The binder covered a surface of MTBMA_c00490, an uncharacterized protein from Methanothermobacter marburgensis, where an exposed strand carries both arginines and hydrophobic side chains. Neighbouring helices and loops add aromatic and aliphatic patches.

Target: MEVFDMKSFLGDEVIVRQSSGYSCGPAALATVLRNLGVHCSEAELAELAGTDESGTTMYGLILAATSKGVSARGVRMEISDLRRNHIAFVRYGDTAHYTVVLSVDDRNITLADPAMGRIRIRRDIFSKIFTGNVLVVEREED

Starting minibinder, 88 residues: MSKLKGLDIMGEDPELEVKLIIIKRLLEDGSWAVQLRIVPADAEDENEDLLLMITKRVKTKEEADEVVEEFLARFAGGSPPGITVELE

Predicted starting complex, target first:
Amino acid sequence: MEVFDMKSFLGDEVIVRQSSGYSCGPAALATVLRNLGVHCSEAELAELAGTDESGTTMYGLILAATSKGVSARGVRMEISDLRRNHIAFVRYGDTAHYTVVLSVDDRNITLADPAMGRIRIRRDIFSKIFTGNVLVVEREED
Amino acid sequence: MSKLKGLDIMGEDPELEVKLIIIKRLLEDGSWAVQLRIVPADAEDENEDLLLMITKRVKTKEEADEVVEEFLARFAGGSPPGITVELE
């Protein structure tokens, strides 16, 4: 019997994985929209956001989210401000990247990452890649 | 995909030693999970002292092997001192 806790770490969350090296924004947005009860494909969001081989702008993601009937805005935050379903803009060396916050506690951040999958990372390590820019997506209560 | 130079686990502490554990598993649905764990070499509780954990699910064994190679290239490339690698 294997003693590693792989199934419990995989969790029940669905992570929309990016289909190309430049589609992390639409994939991250698809994950968050799904968590808010709005089901939309990465491909539809990429078209709405104007995704191309250069990636996706935060403005493009805001337009895509608004087209799906949710509010979205770019906000600067500290790590302590991050909450579930925030889309954090990070940099891995030369690569700009969008990743979804699943949880934050006093030591760690758990992410649904379009490229790598599920990540648990110490906050001080995350601080080295976090730009402070966050896309906040919220469903209006009607 | 380039090396992850911006994800500096070792930091400026030349005495920090870490263990990289790469786990590859076939799941019940026929897919594969590959997990990287980076922990301090002297960790008393590898879950509590975890520095980084990445879990990636892929469909095929070939894809899983590619993920293992990607993790090795990104985090153990050049065999820097203070890194011990365990493949499971």

Every structure and effect described here was computed, and none has been confirmed by experiment.

At the start, the binder's third strand paired with the target strand, its L51, M53 and T55 forming backbone hydrogen bonds with target R122, R120 and R118. Binder I54, K56, F71 and R74 gathered around target M116. Each variant was made from, and compared with, the best design so far, called the working design.

## Variant 1

E88F, at the end of the binder's last strand, was expected to make little difference. The glutamate had no lasting partner, whereas the phenylalanine lay against target M1 and F4. The binder shifted and traded contacts elsewhere, perhaps offsetting this packing, and the swap was not kept.

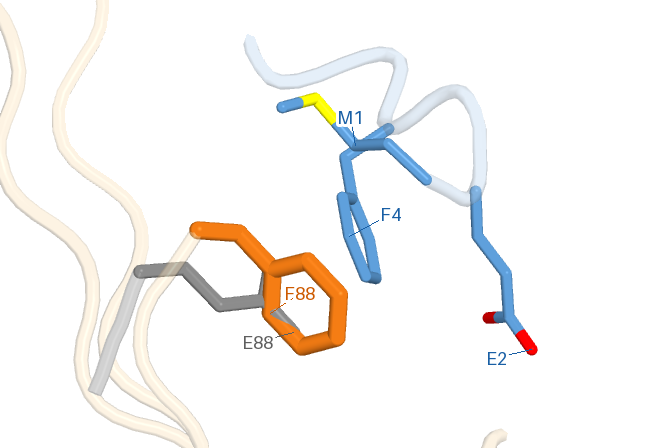
E88F near target M1, E2 and F4, with the old side chain gray, the new one orange and target residues blue. These views use one predicted model apiece and draw its polar contacts as dashes; some don't hold up in repeat predictions, and the text doesn't count them.

## Variant 2

E28D/N47D/L51D was expected to hurt greatly and was rejected. The binder could no longer be placed reliably. Its loop residues E28 and N47 had made little or no contact, but L51 had paired with target R122 and rested on I125. A charge at that hydrophobic contact was a plausible cause, although the swaps were not separated.

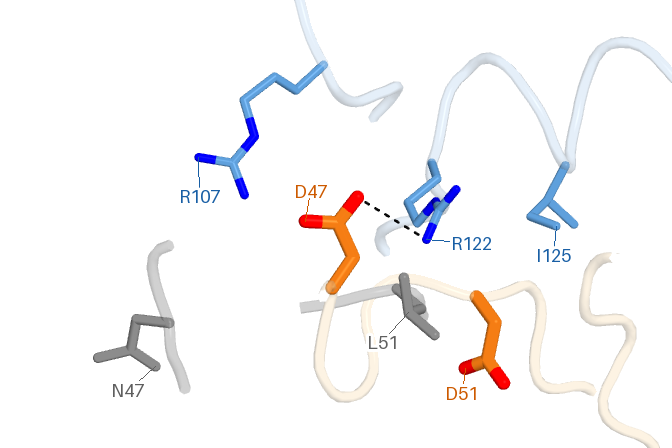
L51D and N47D with target R107, R122 and I125.

## Variant 3

No real effect was expected from S2N, in the binder's opening loop. The serine had grazed target T95, and the asparagine found no partner. As the binder shifted, its K5 gained a salt bridge to target D94 while some hydrophobic contacts lapsed. The start remained the working design.

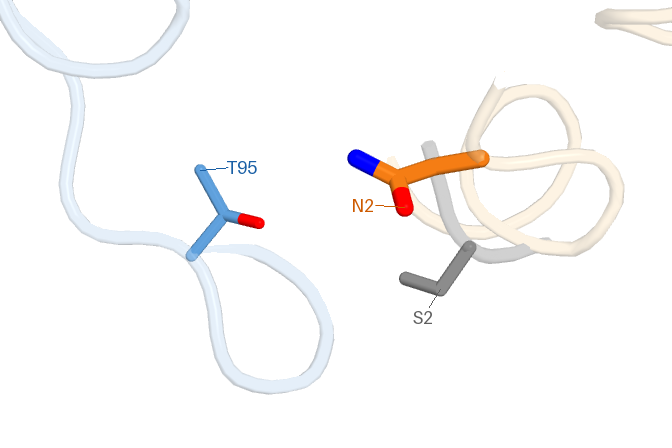
S2N with target T95.

## Variant 4

K56R, on the third strand, was expected to help greatly and entered the working design. Like the lysine, the arginine lay against target M116 and the similarly charged R17, but it also hydrogen bonded to the M116 backbone. With charge unchanged, the gain probably came from the longer reach and additional hydrogen bond donors of the guanidinium group.

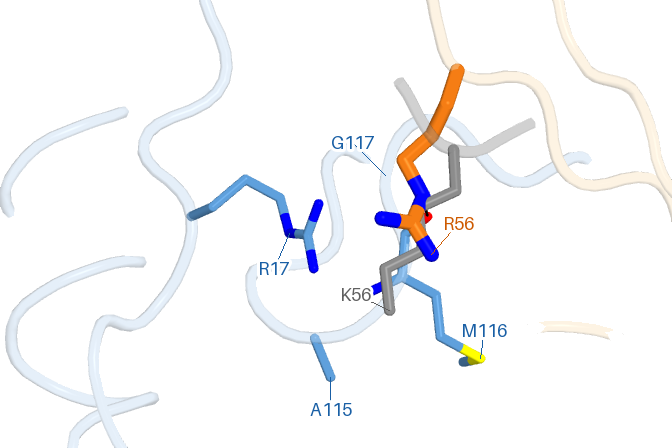
K56R with target R17, A115, M116 and G117.

## Variant 5

D8I/R57Q/E88R was expected neither to help nor to hurt, and was set aside. On the third strand, Q57 reached target L10, which the arginine had not, but binder T55 left target F9 as the pose moved. Position 8 in the first helix lost a faint contact with target Y92, and position 88 stayed free.

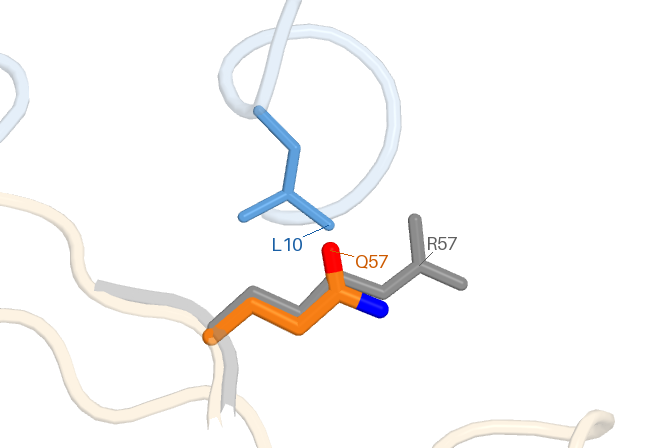
R57Q with target L10.

## Variant 6

The expected effect of K3Y/R37F/R74M was negligible, so it was not retained. Two previously unengaged binder positions made contact: Y3 settled among target Y92, H97 and M116 and hydrogen bonded to D113, while F37 met target V3 and F4. Position 74 stayed on target M116. The pose shifted, and the contacts did not explain why so much added packing brought no gain.

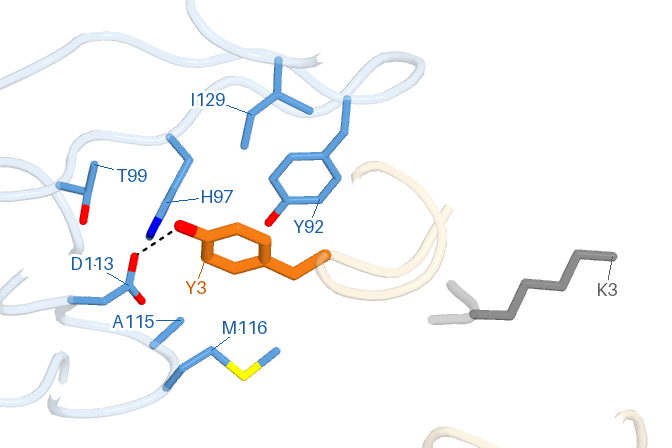
K3Y, with the old binder laid onto the new pose, among target Y92, H97, D113 and M116.

## Variant 7

D8M/I54Y/R56H was expected to hurt severely and was discarded. No dependable pose emerged. On the third strand, I54 had packed against target M116 and I119, and R56 had bonded to the M116 backbone. Tyrosine may have been too bulky or histidine too short, but no single swap could be blamed.

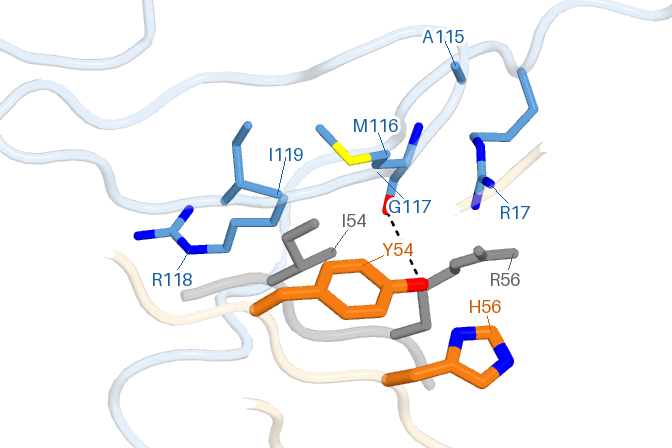
I54Y and R56H with target R17, M116 and I119.

## Variant 8

L4A/D8E/I9E, in the opening loop and first helix, was expected to hurt slightly and was dropped. The leucine had touched target Y92 and M116, but alanine reached only M116, and neither glutamate engaged firmly. In the shifted pose, binder T55 and R56 lost packing on target F9 and M116, respectively. Thinner hydrophobic coverage may explain the cost.

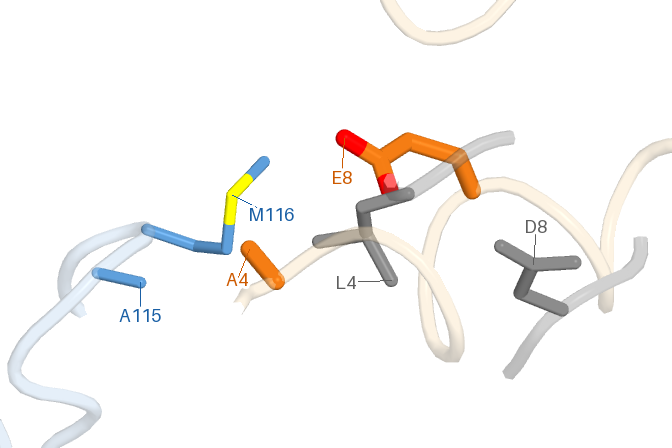
L4A and D8E, with the old binder laid onto the new pose, near target A115 and M116.

## Variant 9

E12I/M53E/R57Q was expected to help, and all three swaps were carried forward. On the third strand, E53 gave up the methionine's packing on target F4 and F9, kept its backbone bond to R120 and added a salt bridge to that arginine. Binder I12 and Q57 newly met target I125 and L10 as the pose adjusted. R57Q had appeared in variant 5 without benefit, which pointed tentatively to the other swaps or their combination.

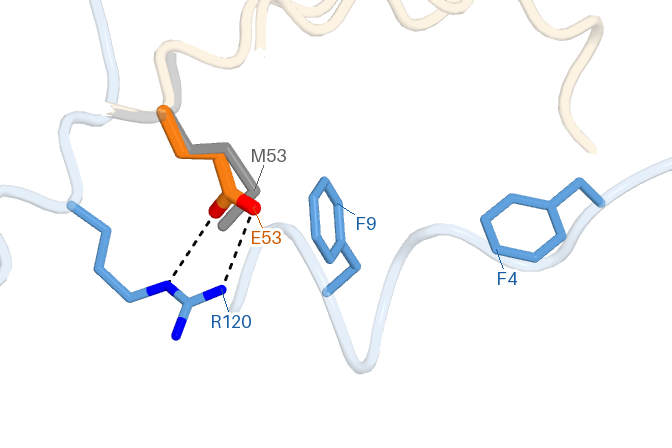
M53E with target F4, F9 and R120.

## Variant 10

I9E/L27N/E88R was expected to help slightly and became the working design. In the first helix, E9 kept the isoleucine's contacts with target Y92 and G93 and added a backbone hydrogen bond to G93. Binder N27 lost the leucine's packing on target F4 and M6, and R88 stayed free. The new bond may have contributed, but I9E had not formed it in variant 8, so it seemed to depend on its surroundings.

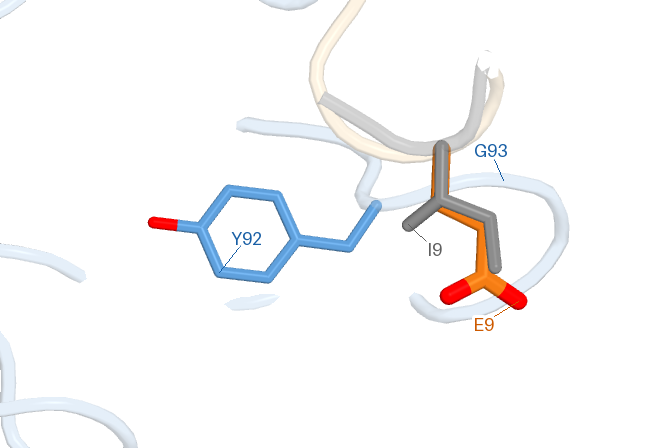
I9E with target Y92 and G93.

## Variant 11

Little change was expected from W32Y/N47E/G77K, which was not adopted. Binder loop residue 47, formerly just brushing target E2, formed a salt bridge with target R120 but also approached the acidic D5. Attraction and repulsion may have cancelled. Positions 32 and 77 remained outside the interface.

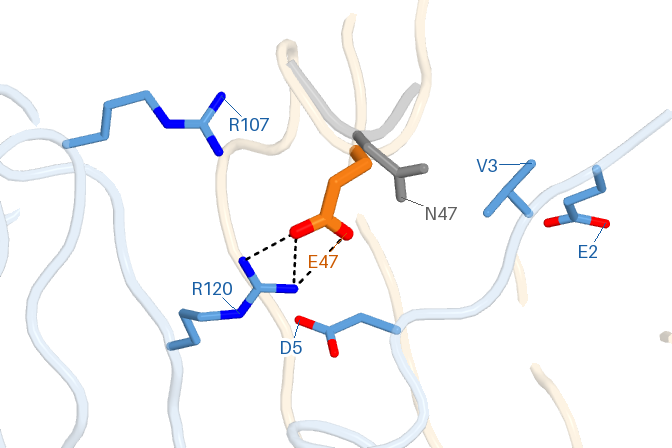
N47E with target E2, D5 and R120.

## Variant 12

T55I was expected to be neutral, and the threonine stayed. Both residues lay on target F9 and paired with the R118 backbone. Both are also branched side chains suited to strands, which may explain their equivalence.

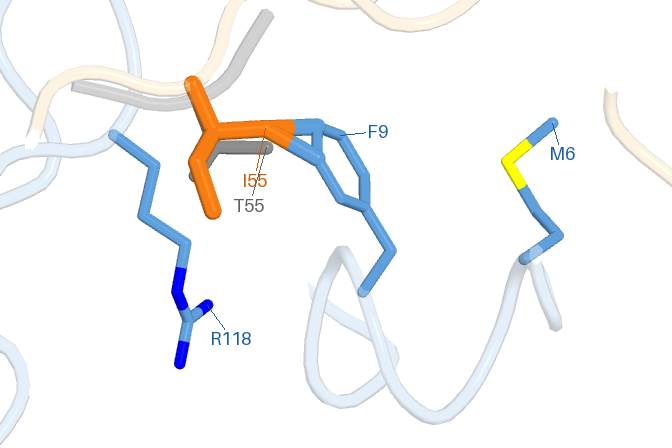
T55I with target M6, F9 and R118.

## Variant 13

For Q57E, on the third strand, no appreciable effect was expected. The swap exchanged packing on target L10 for a salt bridge with target K7. In the shifted pose, however, binder E57 and D29 both sat near target D5, possibly spending that advantage. The glutamine was retained.

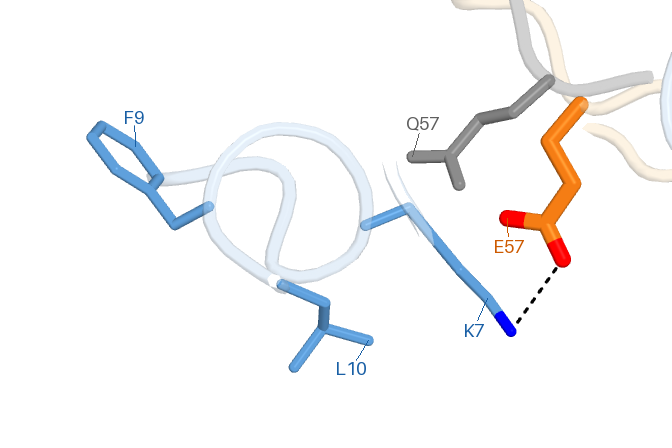
Q57E with target K7, F9 and L10.

## Variant 14

M10I/L51Y/T55D was expected to leave binding much as it was and went no further. Binder I10 kept target Y92 but lost M116. On the third strand, Y51 still covered target I125, and D55 touched target F4 and M6 as well as F9. Both kept their backbone bonds, suggesting some freedom of side chain while the strands stayed paired.

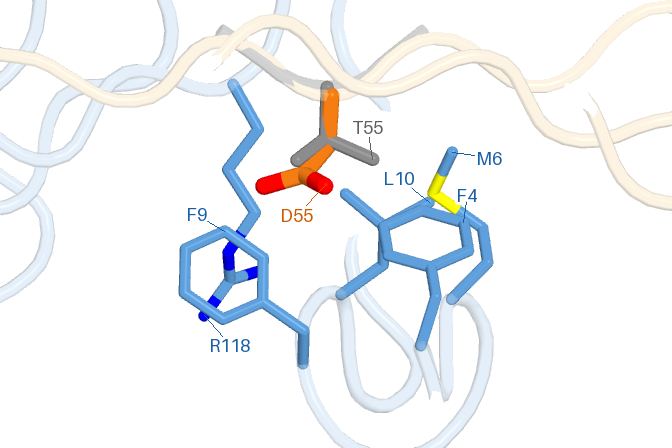
T55D with target F4, M6, F9 and R118.

## Variant 15

I23M/V34Q/L52Y, spread over three binder strands, was expected to hurt and was rejected. M23 lost the isoleucine's contact with target F4, and Q34 lost a slight one with target M6. Y52 reached target I119 in addition to I121, but the binder moved and its E9 and M10 left target Y92. Crowding by the tyrosine or a disturbed binder sheet could have been responsible.

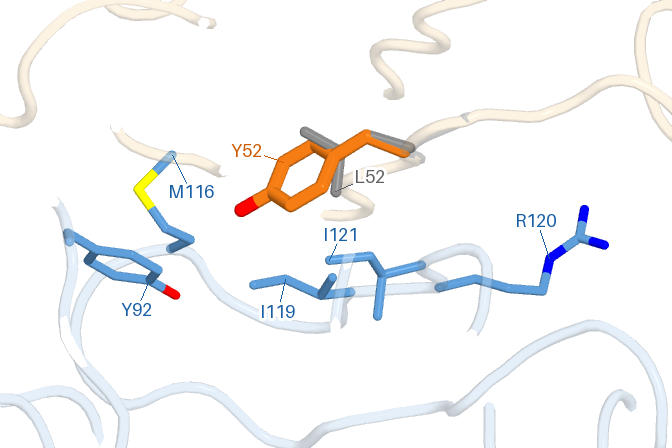
L52Y with target Y92, I119 and I121.

## Variant 16

Neither gain nor loss was expected from E48T/R56Q/Q57R, and the working design stood. Binder T48 lost the salt bridge to target R107, while R57 replaced packing on target L10 with a hydrogen bond to its backbone. Q56 left target R17 but preserved the bond to the M116 backbone, supporting the inference that this bond mattered more than positive charge.

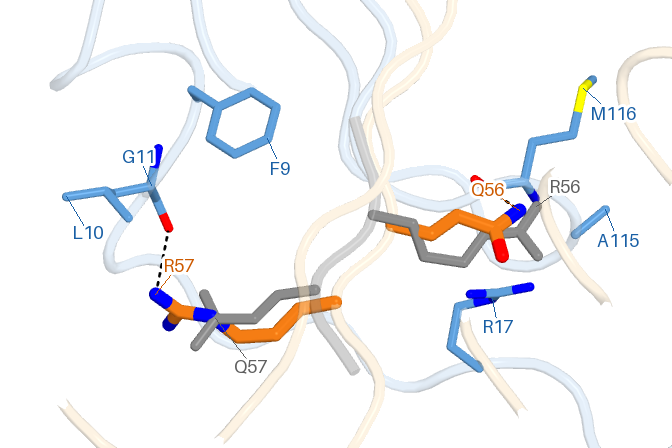
R56Q and Q57R with target L10, R17 and M116.

## Variant 17

E48T alone was expected to change little and was not kept. The loop glutamate had held target R107 through a salt bridge and a backbone hydrogen bond, whereas threonine only skimmed it. These links appeared dispensable, perhaps because water competes well for exposed polar groups.

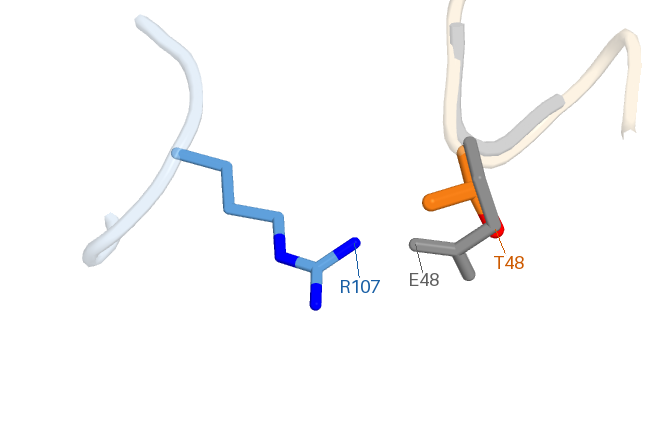
E48T with target R107.

## Variant 18

A33Y/E48Q/F75M was expected to have no clear effect and was passed over. On the second strand, Y33 exchanged the alanine's contact with target M6 for F4, F9 and a hydrogen bond to R118. Binder Q48 lost its bonds to target R107, and M75, like the phenylalanine, hardly reached target M116. Binder E9 also lost packing on target Y92, so gains and losses may have balanced.

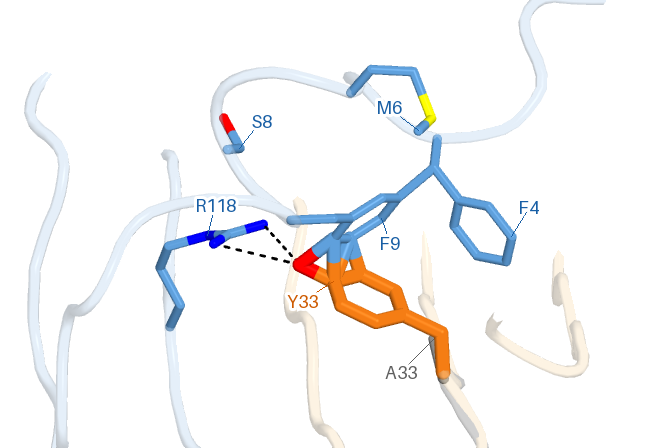
A33Y with target F4, M6, F9 and R118.

## Variant 19

E9L/I12W/N47I was expected to hurt and was discarded. Binder L9 stayed on target Y92 but lost the backbone bond to G93, W12 gave up target I125, and I47 found no partner. As the pose moved, binder E53 also lost its salt bridge to target R120. Any of these losses could have contributed.

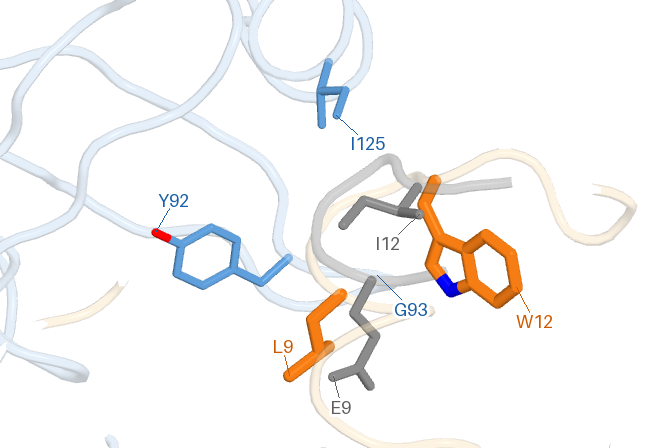
E9L and I12W with target Y92, G93 and I125.

## The resulting design

The best design overall was variant 10, which carried I9E/E12I/L27N/M53E/K56R/R57Q/E88R. It ranked far above the start, and its interface was predicted with confidence.

Final sequence: MSKLKGLDEMGIDPELEVKLIIIKRLNEDGSWAVQLRIVPADAEDENEDLLLEITRQVKTKEEADEVVEEFLARFAGGSPPGITVELR

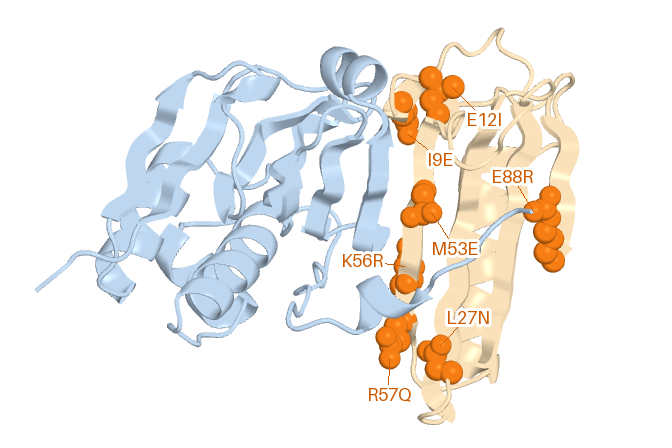
The final complex, with the target pale blue, the binder pale orange and side chains that differ from the start as orange spheres.

## What the predictions favored

The predictions favored a binder strand paired through positions 51, 53 and 55 with target R122, R120 and R118. Leucine or tyrosine suited position 51, over target I125, while position 55 accepted threonine, isoleucine or aspartate. Binder L52 and I54 supplied aliphatic packing on target I121 and M116. The clearest preference was at position 56, for a side chain able to hydrogen bond to the target M116 backbone: arginine far outranked lysine, and glutamine held level in one combination.

With less certainty, because these swaps came in groups, the predictions favored glutamate at 53 facing target R120, isoleucine at 12 on target I125, and a position 9, here glutamate, whose backbone could bond to target G93. Extra aromatic contacts and salt bridges around the rim brought no expected gain. The swaps to avoid, each implicated only alongside others, were aspartate at 51, tyrosine at 52 or 54, histidine at 56, and changes that loosened the binder's N-terminal region from target Y92, G93 and I125.